# Substitutions in an antibody Fv against cadherin-23

The target was a cadherin domain of human cadherin-23, a component of the tip links of inner-ear hair cells. The site covered several strands and adjoining loops, with an exposed tryptophan lying between an arginine and an acidic patch.

Target sequence: HFFDTYLLISEDTPVGSSVTQLLAQDMDNDPLVFGVSGEEASRFFAVEPDTGVVWLRQPLDRETKSEFTVEFSVSDHQGVITRKVNIQVGDVNDNAPTF

Starting Fv: VH: QVQLVQSGAEVKKPGASVKVSCKASGYTFTGSTLNWMRQAPGQGLEWMGWIIPSADFAKYADKFQGRVTFTLDTSISTAYMELSRLRSDDTAVYYCARRLRGTRLALGYWGQGTLVTVSS VL: DVVMTQSPLSLPVTLGQPASISCRSSQSIDPSKPLNLLHWYLQKPGQSPQLLIYKISNRFSGVPDRFSGSGSGTDFTLKISRVEAEDVGVYYCMQVNVYSATFGQGTKLEIK

Structure prediction before any mutation:
């Protein structure tokens, strides 16, 4: 169980910065494993598998690409849930998505 | 049991490079981050950076940016640290370490260390 | 970047007596947030460092209850209620933020 959200990330965000943290609640309290899928999304974002922290790998440029639709995942021992998160490139950071 | 086994001691000349390996076992290699530290003789610990094996993505401490590279061979659950343009003050014991799962850099599992000596 | 300052740098202690090691950060650390944490390590002579205390006050598995950690804001303390011979070594605090980690200079504890 988790919720979809939208993120706004500043185009000035330096490469190597954390940009959000994926949050998920497992009703059984199992260890969770976070990920990101898609070739483009993986070029721009890296996910720490155990904490859900998302790191920026490439510079953002609003004129080149002002929006990403990124598929994040969370898995436990029983299955994998994916959600698409809309990330807009702008002047401010937004709140973390919740799974 | 989580284990991190590092390559053996090395002696290098100034200007050379060194590549230290860290072979992981007892956990899913791509399920955590791996950190690198060093310790000069008689000195304190210094964090060099980390790598996320699942993403092949590394972050380096500013002091080492441009001279250090972290790489992986996930097929053998092994991480590598390469430090280039060695100077005598790079003489140190180099450690790899894995954090406790779900924590921020609480480094619960350490390799045995690799002594790198840089001398002319 | 965060600068971590430990005191004392050398700590001679009589067996069975308490010891206290201080760690001050240049930036406030909020223990309620998982991305900004403070940990303690012991490096015994000839060994790799070992985790003692994580997230300010949690003892790692196998660490005796004579070790305790506390603190908030910029000031953190590791206490040993009764020093034993096996406690000899160098103690490091480590501050973690979202981007990096920084060790203190170390405190060498020795039996006098």
């Amino acid at each position: 169980h988790f919720f979809d959200t939208y993120l706004l990330i500043s185009e000035d965000t330096p490469v190597g910065s954390s940009v959000t943290q994926l949050l998920a609640q497992d009703m059984d309290n199992d260890p969770l494993v976070f990920g990101v899928s898609g070739e483009e999304a993986s070029r721009f974002f890296a996910v720490e598998p155990d904490t859900g922290v998302v790191w920026l790998r490439q510079p953002l440029d609003r004129e080149t690409k002002s929006e990403f639709t990124v598929e994040f995942s969370v898995s436990d021992h029983q299955g994998v849930i994916t959600r698409k998160v809309n990330i807009q490139v702008g002047d401010v950071n937004d709140n973390a998505p919740t799974f | 049991q989580v284990q991190l086994v590092q390559s053996g001691a090395e002696v290098k000349k100034p200007g050379a490079s060194v590549k230290v390996s860290c072979k992981a076992s007892g956990y899913t290699f791509t399920g955590s981050t791996l950190n690198w530290m060093r310790q000069a003789p008689g000195q304190g610990l210094e964090w060099m950076g980390w790598i996320i094996p699942s993403a092949d993505f590394a972050k380096y401490a500013d002091k080492f940016q441009g001279r250090v590279t972290f790489t992986l061979d996930t097929s053998i659950s092994t991480a590598y640290m390469e430090l280039s343009r060695l100077r005598s003050d790079d003489t140190a014991v180099y450690y790899c370490a894995r954090r406790l799962r779900g924590t921020r850099l609480a480094l619960g599992y350490w390799g045995q260390g690799t002594l790198v000596t840089v001398s002319s | 970047d965060v600068v971590m300052t430990q005191s004392p740098l050398s700590l001679p202690v009589t067996l069975g007596q308490p010891a206290s090691i201080s760690c001050r950060s240049s930036q406030s650390i909020d223990p309620s947030k998982p991305l900004n944490l403070l940990h303690w390590y012991l490096q015994k002579p000839g060994q790799s460092p070992q985790l003692l205390i994580y997230k300010i006050s949690n003892r790692f598995s196998g660490v005796p209850d004579r070790f305790s950690g506390s603190g908030s804001g910029t000031d953190f303390t590791l206490k040993i209620s009764r020093v034993e011979a096996e406690d000899v070594g160098v103690y490091y605090c480590m501050q973690v933020n979202v981007y990096s980690a920084t060790f203190g200079q170390g405190t060498k504890l020795e039996i006098k």

All structures and binding effects here were computed by a prediction model, so they are plausible estimates rather than measurements. H: and L: mark the binder's heavy and light chains, and target residues have no prefix. Numbering runs sequentially along each chain, without an antibody scheme.

Initially, H:Trp50, H:Phe57 and L:Tyr99 surrounded target Trp55, while H:Arg99 formed salt bridges with Glu48 and Asp50.

## Mutant 1

Changing H:alanine 55 to glutamate and H:phenylalanine 57 to aspartate sharply lowered predicted affinity. Both original residues had rested on Ala46, with the ring also covering Trp55 and Arg57. The mutant could not be placed reliably, perhaps because carboxylates suited this largely nonpolar patch poorly despite the nearby arginine.

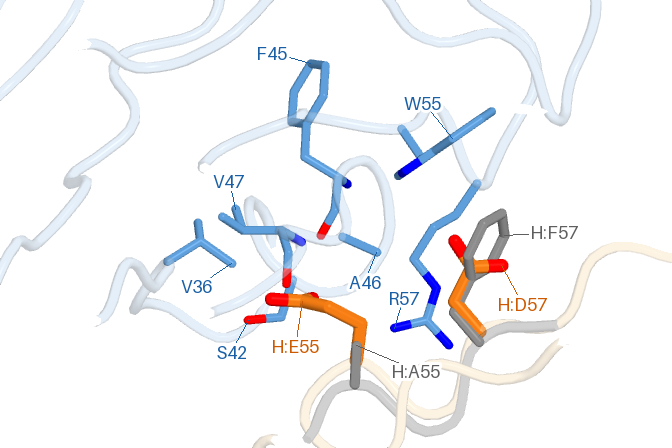
H:alanine 55 to glutamate and H:phenylalanine 57 to aspartate near Ala46, Trp55 and Arg57, with old side chains gray, new ones orange and target residues blue. Dashes in these pictures mark polar contacts in a single prediction; the discussion ignores those that don't recur across predictions.

## Mutant 2

With H:alanine 106, H:leucine 107 and L:asparagine 97 each changed to aspartate, predicted affinity rose greatly, making this the running best. None of these positions touched the target consistently, before or after. Elsewhere, hydrogen bonds appeared from H:Thr33 to Asp50 and from L:Tyr99 to Ser18, H:Ile52 reached Val47, and H:Gly102 lost its backbone bond to Asp50. The benefit was probably indirect, through loop shape.

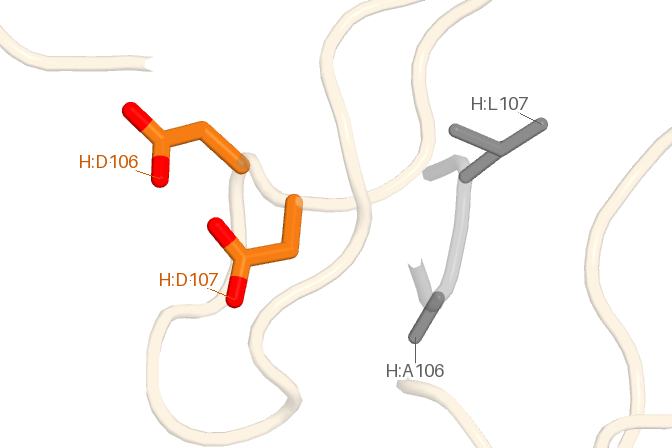
H:alanine 106 and H:leucine 107 to aspartate, with no target residue near enough to draw.

## Mutant 3

Together, H:isoleucine 52 to arginine, H:aspartate 56 to asparagine and H:phenylalanine 57 to arginine were predicted to be very damaging. The isoleucine had lain along Val47, Glu48 and Pro49, and the phenylalanine against Trp55. Long, charged replacements may have fitted these close contacts badly, and no dependable complex emerged.

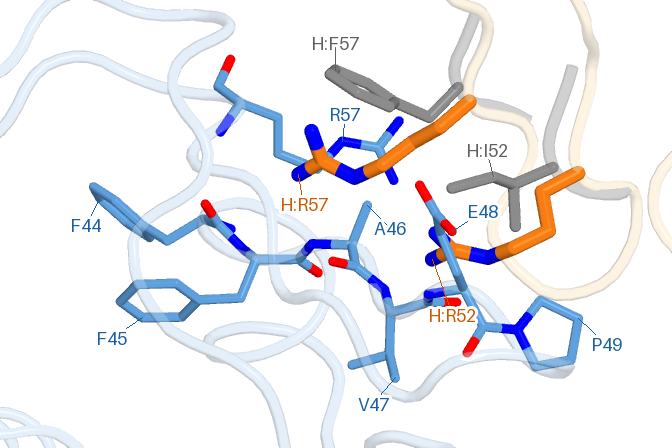
H:isoleucine 52 and H:phenylalanine 57 to arginine, near Val47, Glu48, Trp55 and Arg57.

## Mutant 4

H:threonine 30 to isoleucine, H:serine 32 to leucine and H:arginine 101 to tyrosine made binding far less likely, by the model. The small residues had only grazed the target, whereas the arginine had met Pro31 and bonded to the Asp50 backbone. Its removal could explain why the binding mode became uncertain.

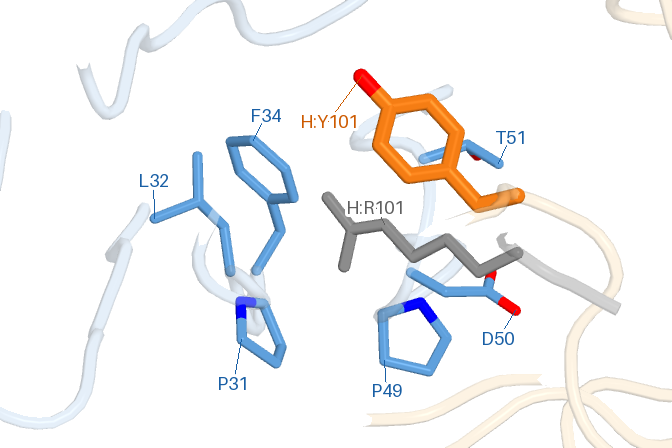
H:arginine 101 to tyrosine beside Pro31, Leu32 and Asp50.

## Mutant 5

H:threonine 33 to serine, H:arginine 99 to isoleucine and L:alanine 101 to leucine were predicted to be tolerated, without displacing mutant 2. The H:Arg99 salt bridges vanished, as did the bond from L:Tyr99 to Ser18. However, H:Ser33 bonded to Glu48 instead of Asp50, and H:Arg101 paired with Glu48, possibly compensating. L:Leu101 made no lasting contact.

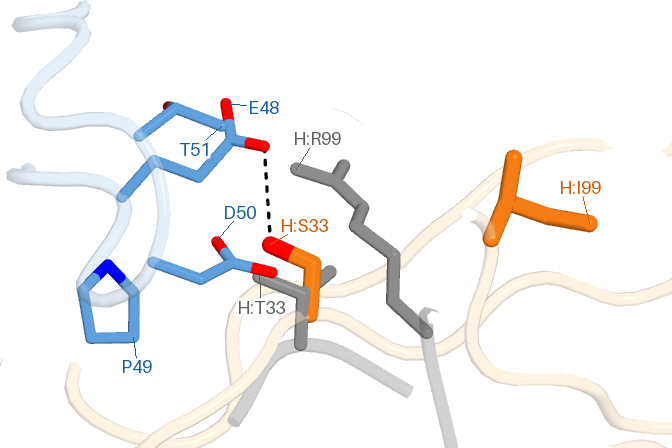
H:threonine 33 to serine and H:arginine 99 to isoleucine, near Glu48 and Asp50.

## Mutant 6

After H:aspartate 56 to phenylalanine and H:threonine 103 to lysine, predicted affinity held level, and neither was kept. Both positions stayed peripheral, the phenylalanine brushing Arg57 and the lysine skimming Gln25, Asp26 and Asn29. New contacts from H:Arg104 to Asn29 and Asp30 brought no evident benefit.

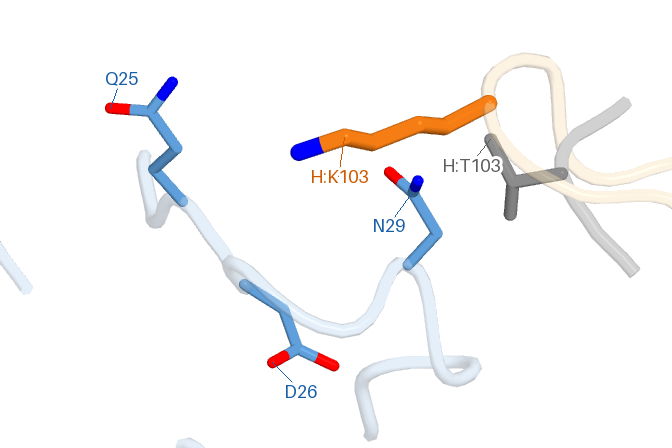
H:threonine 103 to lysine beside Gln25, Asp26 and Asn29.

## Mutant 7

H:tryptophan 50 to tyrosine, H:lysine 59 to arginine and H:arginine 104 to leucine were expected to hurt badly. The tryptophan and lysine had flanked Trp55, the lysine also bonding to the Gly16 backbone, and the arginine had touched Pro31. No convincing arrangement remained, suggesting that even conservative substitutions around Trp55 might disturb the fit, although the leucine could also have been responsible.

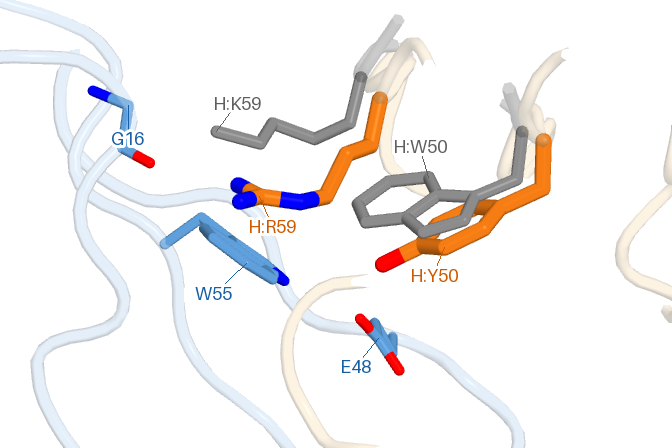
H:tryptophan 50 to tyrosine and H:lysine 59 to arginine, near Gly16, Glu48 and Trp55.

## Mutant 8

L:leucine 35 to threonine with L:valine 98 to isoleucine left predicted affinity essentially unchanged, so mutant 2 remained the running best. The isoleucine kept Val53 and Trp55 and reached Ser18. Meanwhile, the threonine gave up contact with Thr51 and L:Tyr99 lost its Ser18 hydrogen bond, so gains and losses may have cancelled.

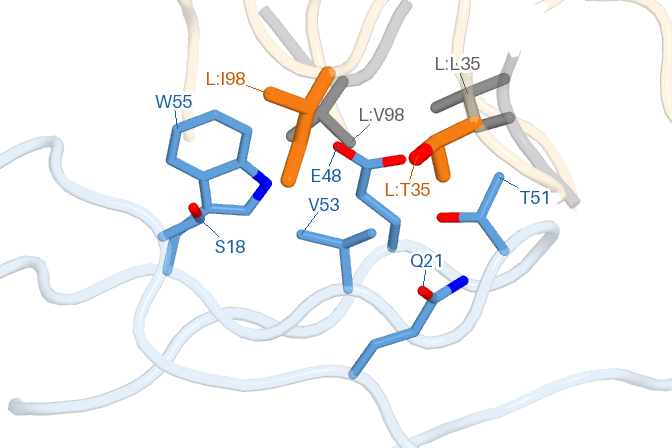
L:leucine 35 to threonine and L:valine 98 to isoleucine, near Ser18, Thr51, Val53 and Trp55.

## Mutant 9

H:glycine 31 to aspartate and H:phenylalanine 57 to tyrosine increased predicted affinity, and both were carried forward into a new running best. The glycine had hovered near Pro49 and Asp50, whereas the aspartate settled against Val33. Tyrosine preserved the ring's contacts with Ala46, Trp55 and Arg57. Either the Val33 contact or the added hydroxyl might have contributed.

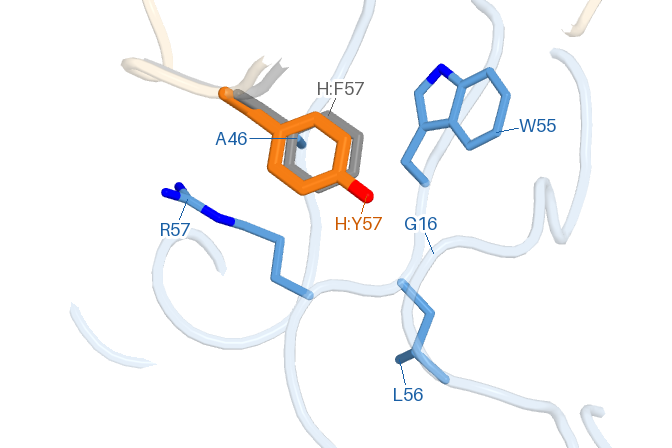
H:phenylalanine 57 to tyrosine against Ala46, Trp55 and Arg57.

## Mutant 10

With H:tyrosine 57 to leucine, H:arginine 99 to tyrosine and L:proline 34 to glutamine, predicted affinity fell steeply. Leucine retained Trp55 but lost Ala46 and Arg57, presumably lacking the ring's reach. The H:Arg99 salt bridges disappeared and the light chain loosened from Gln21 and Val53, although H:Arg101 picked up Glu48.

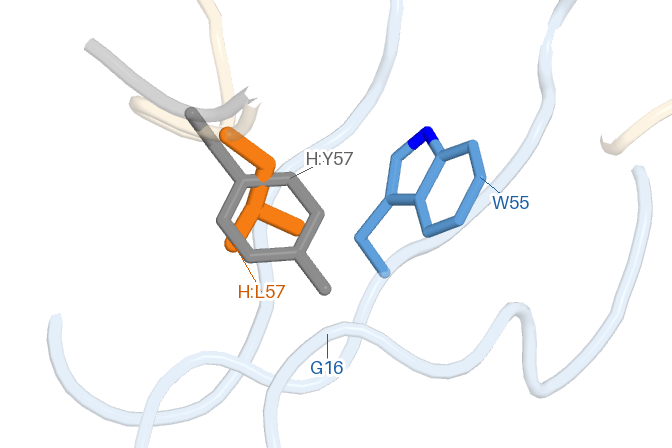
H:tyrosine 57 to leucine beside Gly16 and Trp55.

## Mutant 11

H:serine 32 to phenylalanine, H:isoleucine 52 to leucine and H:arginine 101 to asparagine caused a large decrease in predicted affinity. The isoleucine had fitted against Val47 and Glu48, and the arginine against Asp50. Altered branching, lost charge or new bulk near Pro49 could each explain why the model found no trustworthy placement.

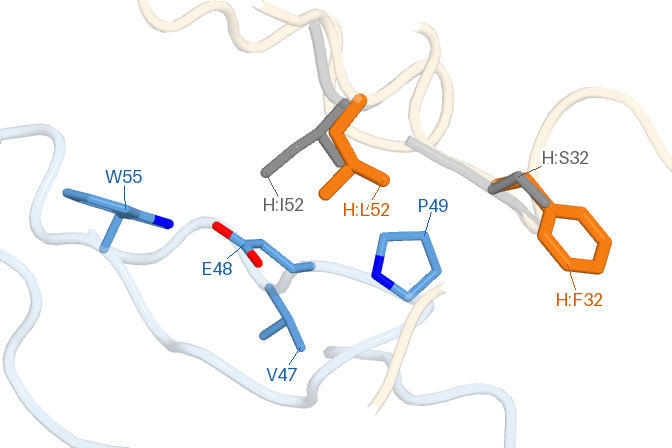
H:serine 32 to phenylalanine and H:isoleucine 52 to leucine, near Val47, Glu48 and Pro49.

## Mutant 12

A mutant carrying H:aspartate 56 to serine, H:tyrosine 57 to histidine and H:threonine 103 to leucine was much less likely to bind, by the model. Its orientation was unresolved. Of the replaced residues, only the tyrosine had made substantial contact, so a smaller, more polar ring was the likeliest cause.

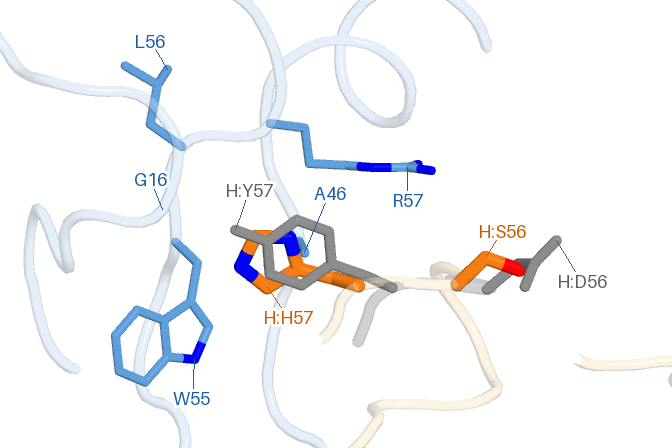
H:aspartate 56 to serine and H:tyrosine 57 to histidine, near Ala46, Trp55 and Arg57.

## Mutant 13

H:threonine 33 to serine and H:tyrosine 57 to phenylalanine were expected to hurt. Serine still bonded to Asp50 and phenylalanine kept the ring's partners, so the local contacts did not explain the decline. H:Arg99 lost its salt bridge to Asp50, but mutant 5 had tolerated that loss.

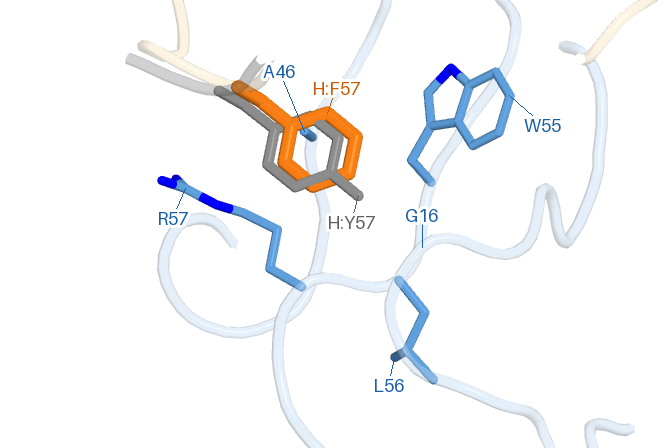
H:tyrosine 57 to phenylalanine against Ala46, Trp55 and Arg57.

## Mutant 14

Combining H:threonine 33 to aspartate, H:arginine 99 to lysine and H:threonine 103 to isoleucine was predicted to be severely damaging. The threonine at H:33 had hydrogen-bonded to Asp50, so a carboxylate there probably repelled the acidic patch. Without a credible complex, whether lysine could keep the arginine's salt bridges remained unknown.

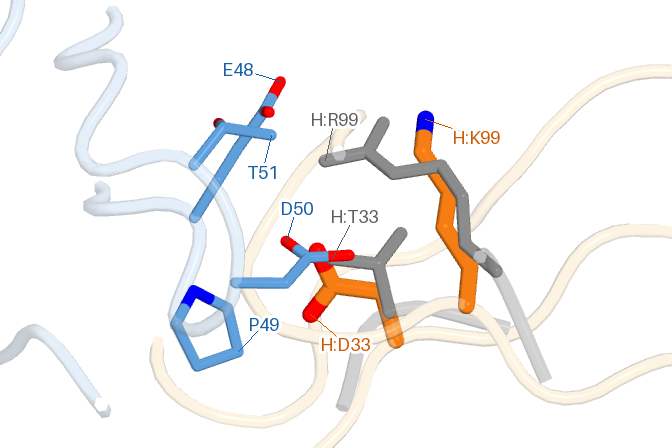
H:threonine 33 to aspartate and H:arginine 99 to lysine, near Glu48 and Asp50.

## Mutant 15

H:tyrosine 57 to phenylalanine with H:arginine 99 to isoleucine scarcely moved predicted affinity, and mutant 9 stayed the running best. Phenylalanine held the same contacts as tyrosine. Isoleucine did not engage the target, but H:Arg101 shifted from Asp50 to a salt bridge with Glu48, again apparently covering for the missing charge.

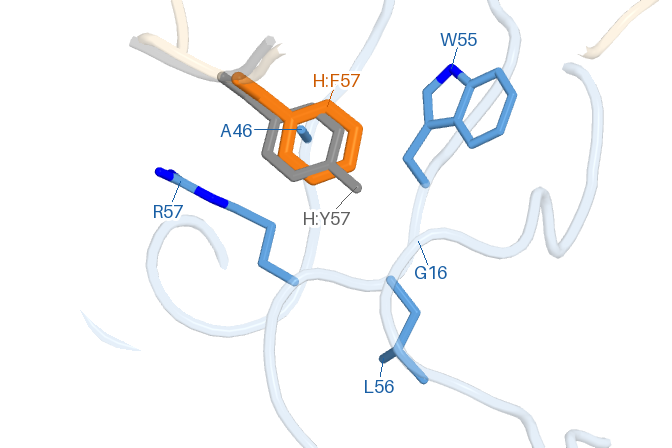
H:tyrosine 57 to phenylalanine, with Gly16, Ala46, Trp55 and Arg57.

## Mutant 16

After H:threonine 30 to valine, H:aspartate 56 to serine and H:arginine 101 to glutamate, predicted affinity dropped far below the running best. The first two positions had been marginal, while the arginine had lain against Asp50. Reversing its charge likely introduced repulsion, and the Fv had no well-defined position.

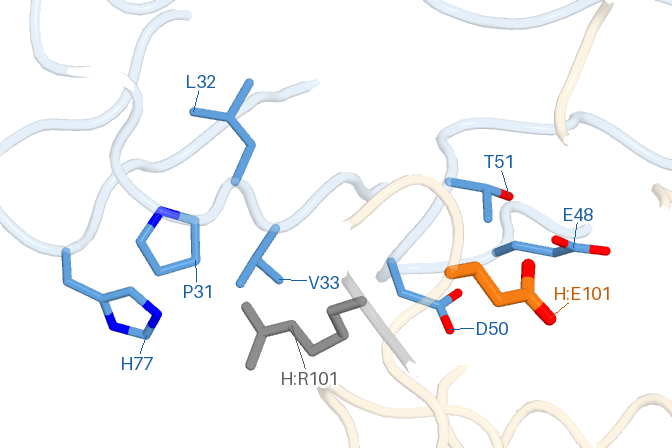
H:arginine 101 to glutamate near Pro31, Glu48 and Asp50.

## Mutant 17

H:aspartate 31 to proline and H:arginine 101 to aspartate greatly decreased predicted affinity. The replaced residues had contacted Val33 and Asp50, respectively, and no reliable complex was obtained. An acid facing Asp50 was again a plausible cause, though proline may also have distorted its loop.

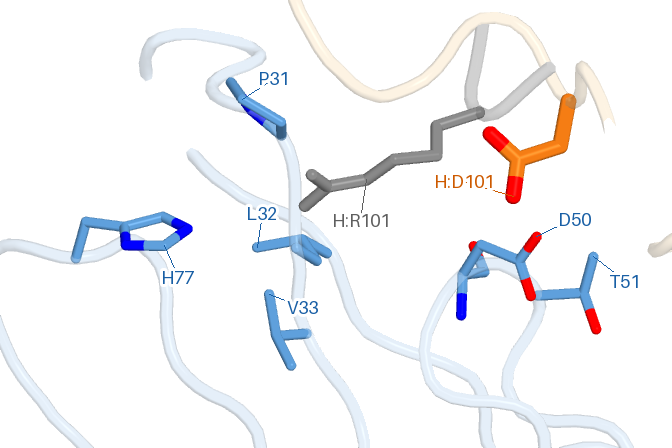
H:arginine 101 to aspartate near Pro31, Val33 and Asp50.

## Mutant 18

H:arginine 99 to isoleucine, L:valine 98 to isoleucine and L:tyrosine 99 to phenylalanine were predicted to be neutral and were not kept. Phenylalanine stayed on Trp55 but lost the Ser18 hydrogen bonds, while L:Ile98 added contact with Ser18 and Val53. H:Arg101 again paired with Glu48, perhaps offsetting the lost salt bridges and the approach of H:Asp107 to the like-charged Asp50.

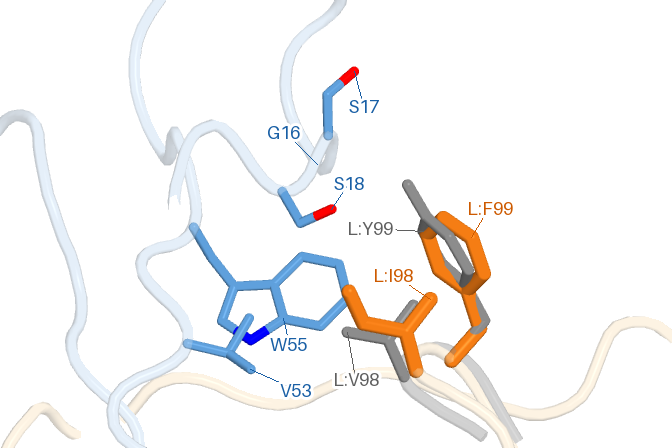
L:valine 98 to isoleucine and L:tyrosine 99 to phenylalanine, near Ser18, Val53 and Trp55.

## The best design and what the predictions favor

Mutant 9 was best overall, with predicted affinity far above the start and an interface modelled with moderate confidence. It carried H:Asp31, H:Tyr57, H:Asp106, H:Asp107 and L:Asp97.

Final Fv: VH: QVQLVQSGAEVKKPGASVKVSCKASGYTFTDSTLNWMRQAPGQGLEWMGWIIPSADYAKYADKFQGRVTFTLDTSISTAYMELSRLRSDDTAVYYCARRLRGTRLDDGYWGQGTLVTVSS VL: DVVMTQSPLSLPVTLGQPASISCRSSQSIDPSKPLNLLHWYLQKPGQSPQLLIYKISNRFSGVPDRFSGSGSGTDFTLKISRVEAEDVGVYYCMQVDVYSATFGQGTKLEIK

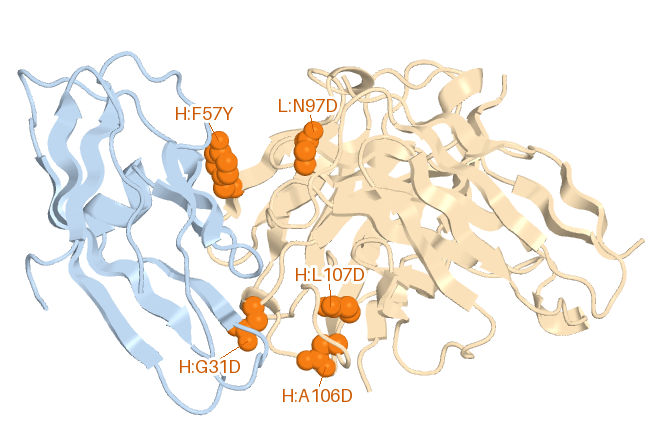
The final complex, with the target pale blue, the binder pale orange and side chains differing from the start as orange spheres.

Because substitutions always came in groups, preferences at single positions remain inferences. The predictions favor tyrosine or phenylalanine at H:57, spanning Ala46, Trp55 and Arg57. They also favor keeping the small H:Ala55, the branched H:Ile52 against Val47 and Glu48, and H:Trp50, H:Lys59 and an aromatic L:99 around Trp55.

At the acidic Glu48 and Asp50, they favor a small hydroxyl side chain at H:33 and arginine at H:101, whose replacement always accompanied a large predicted loss. H:Arg99 could give way to isoleucine while H:Arg101 remained. The aspartates at H:106, H:107 and L:97 appear worth keeping as a group, despite lacking steady contacts. The predictions argue against acids facing Asp50, against replacing H:Ile52, and against charged or smaller side chains at H:57.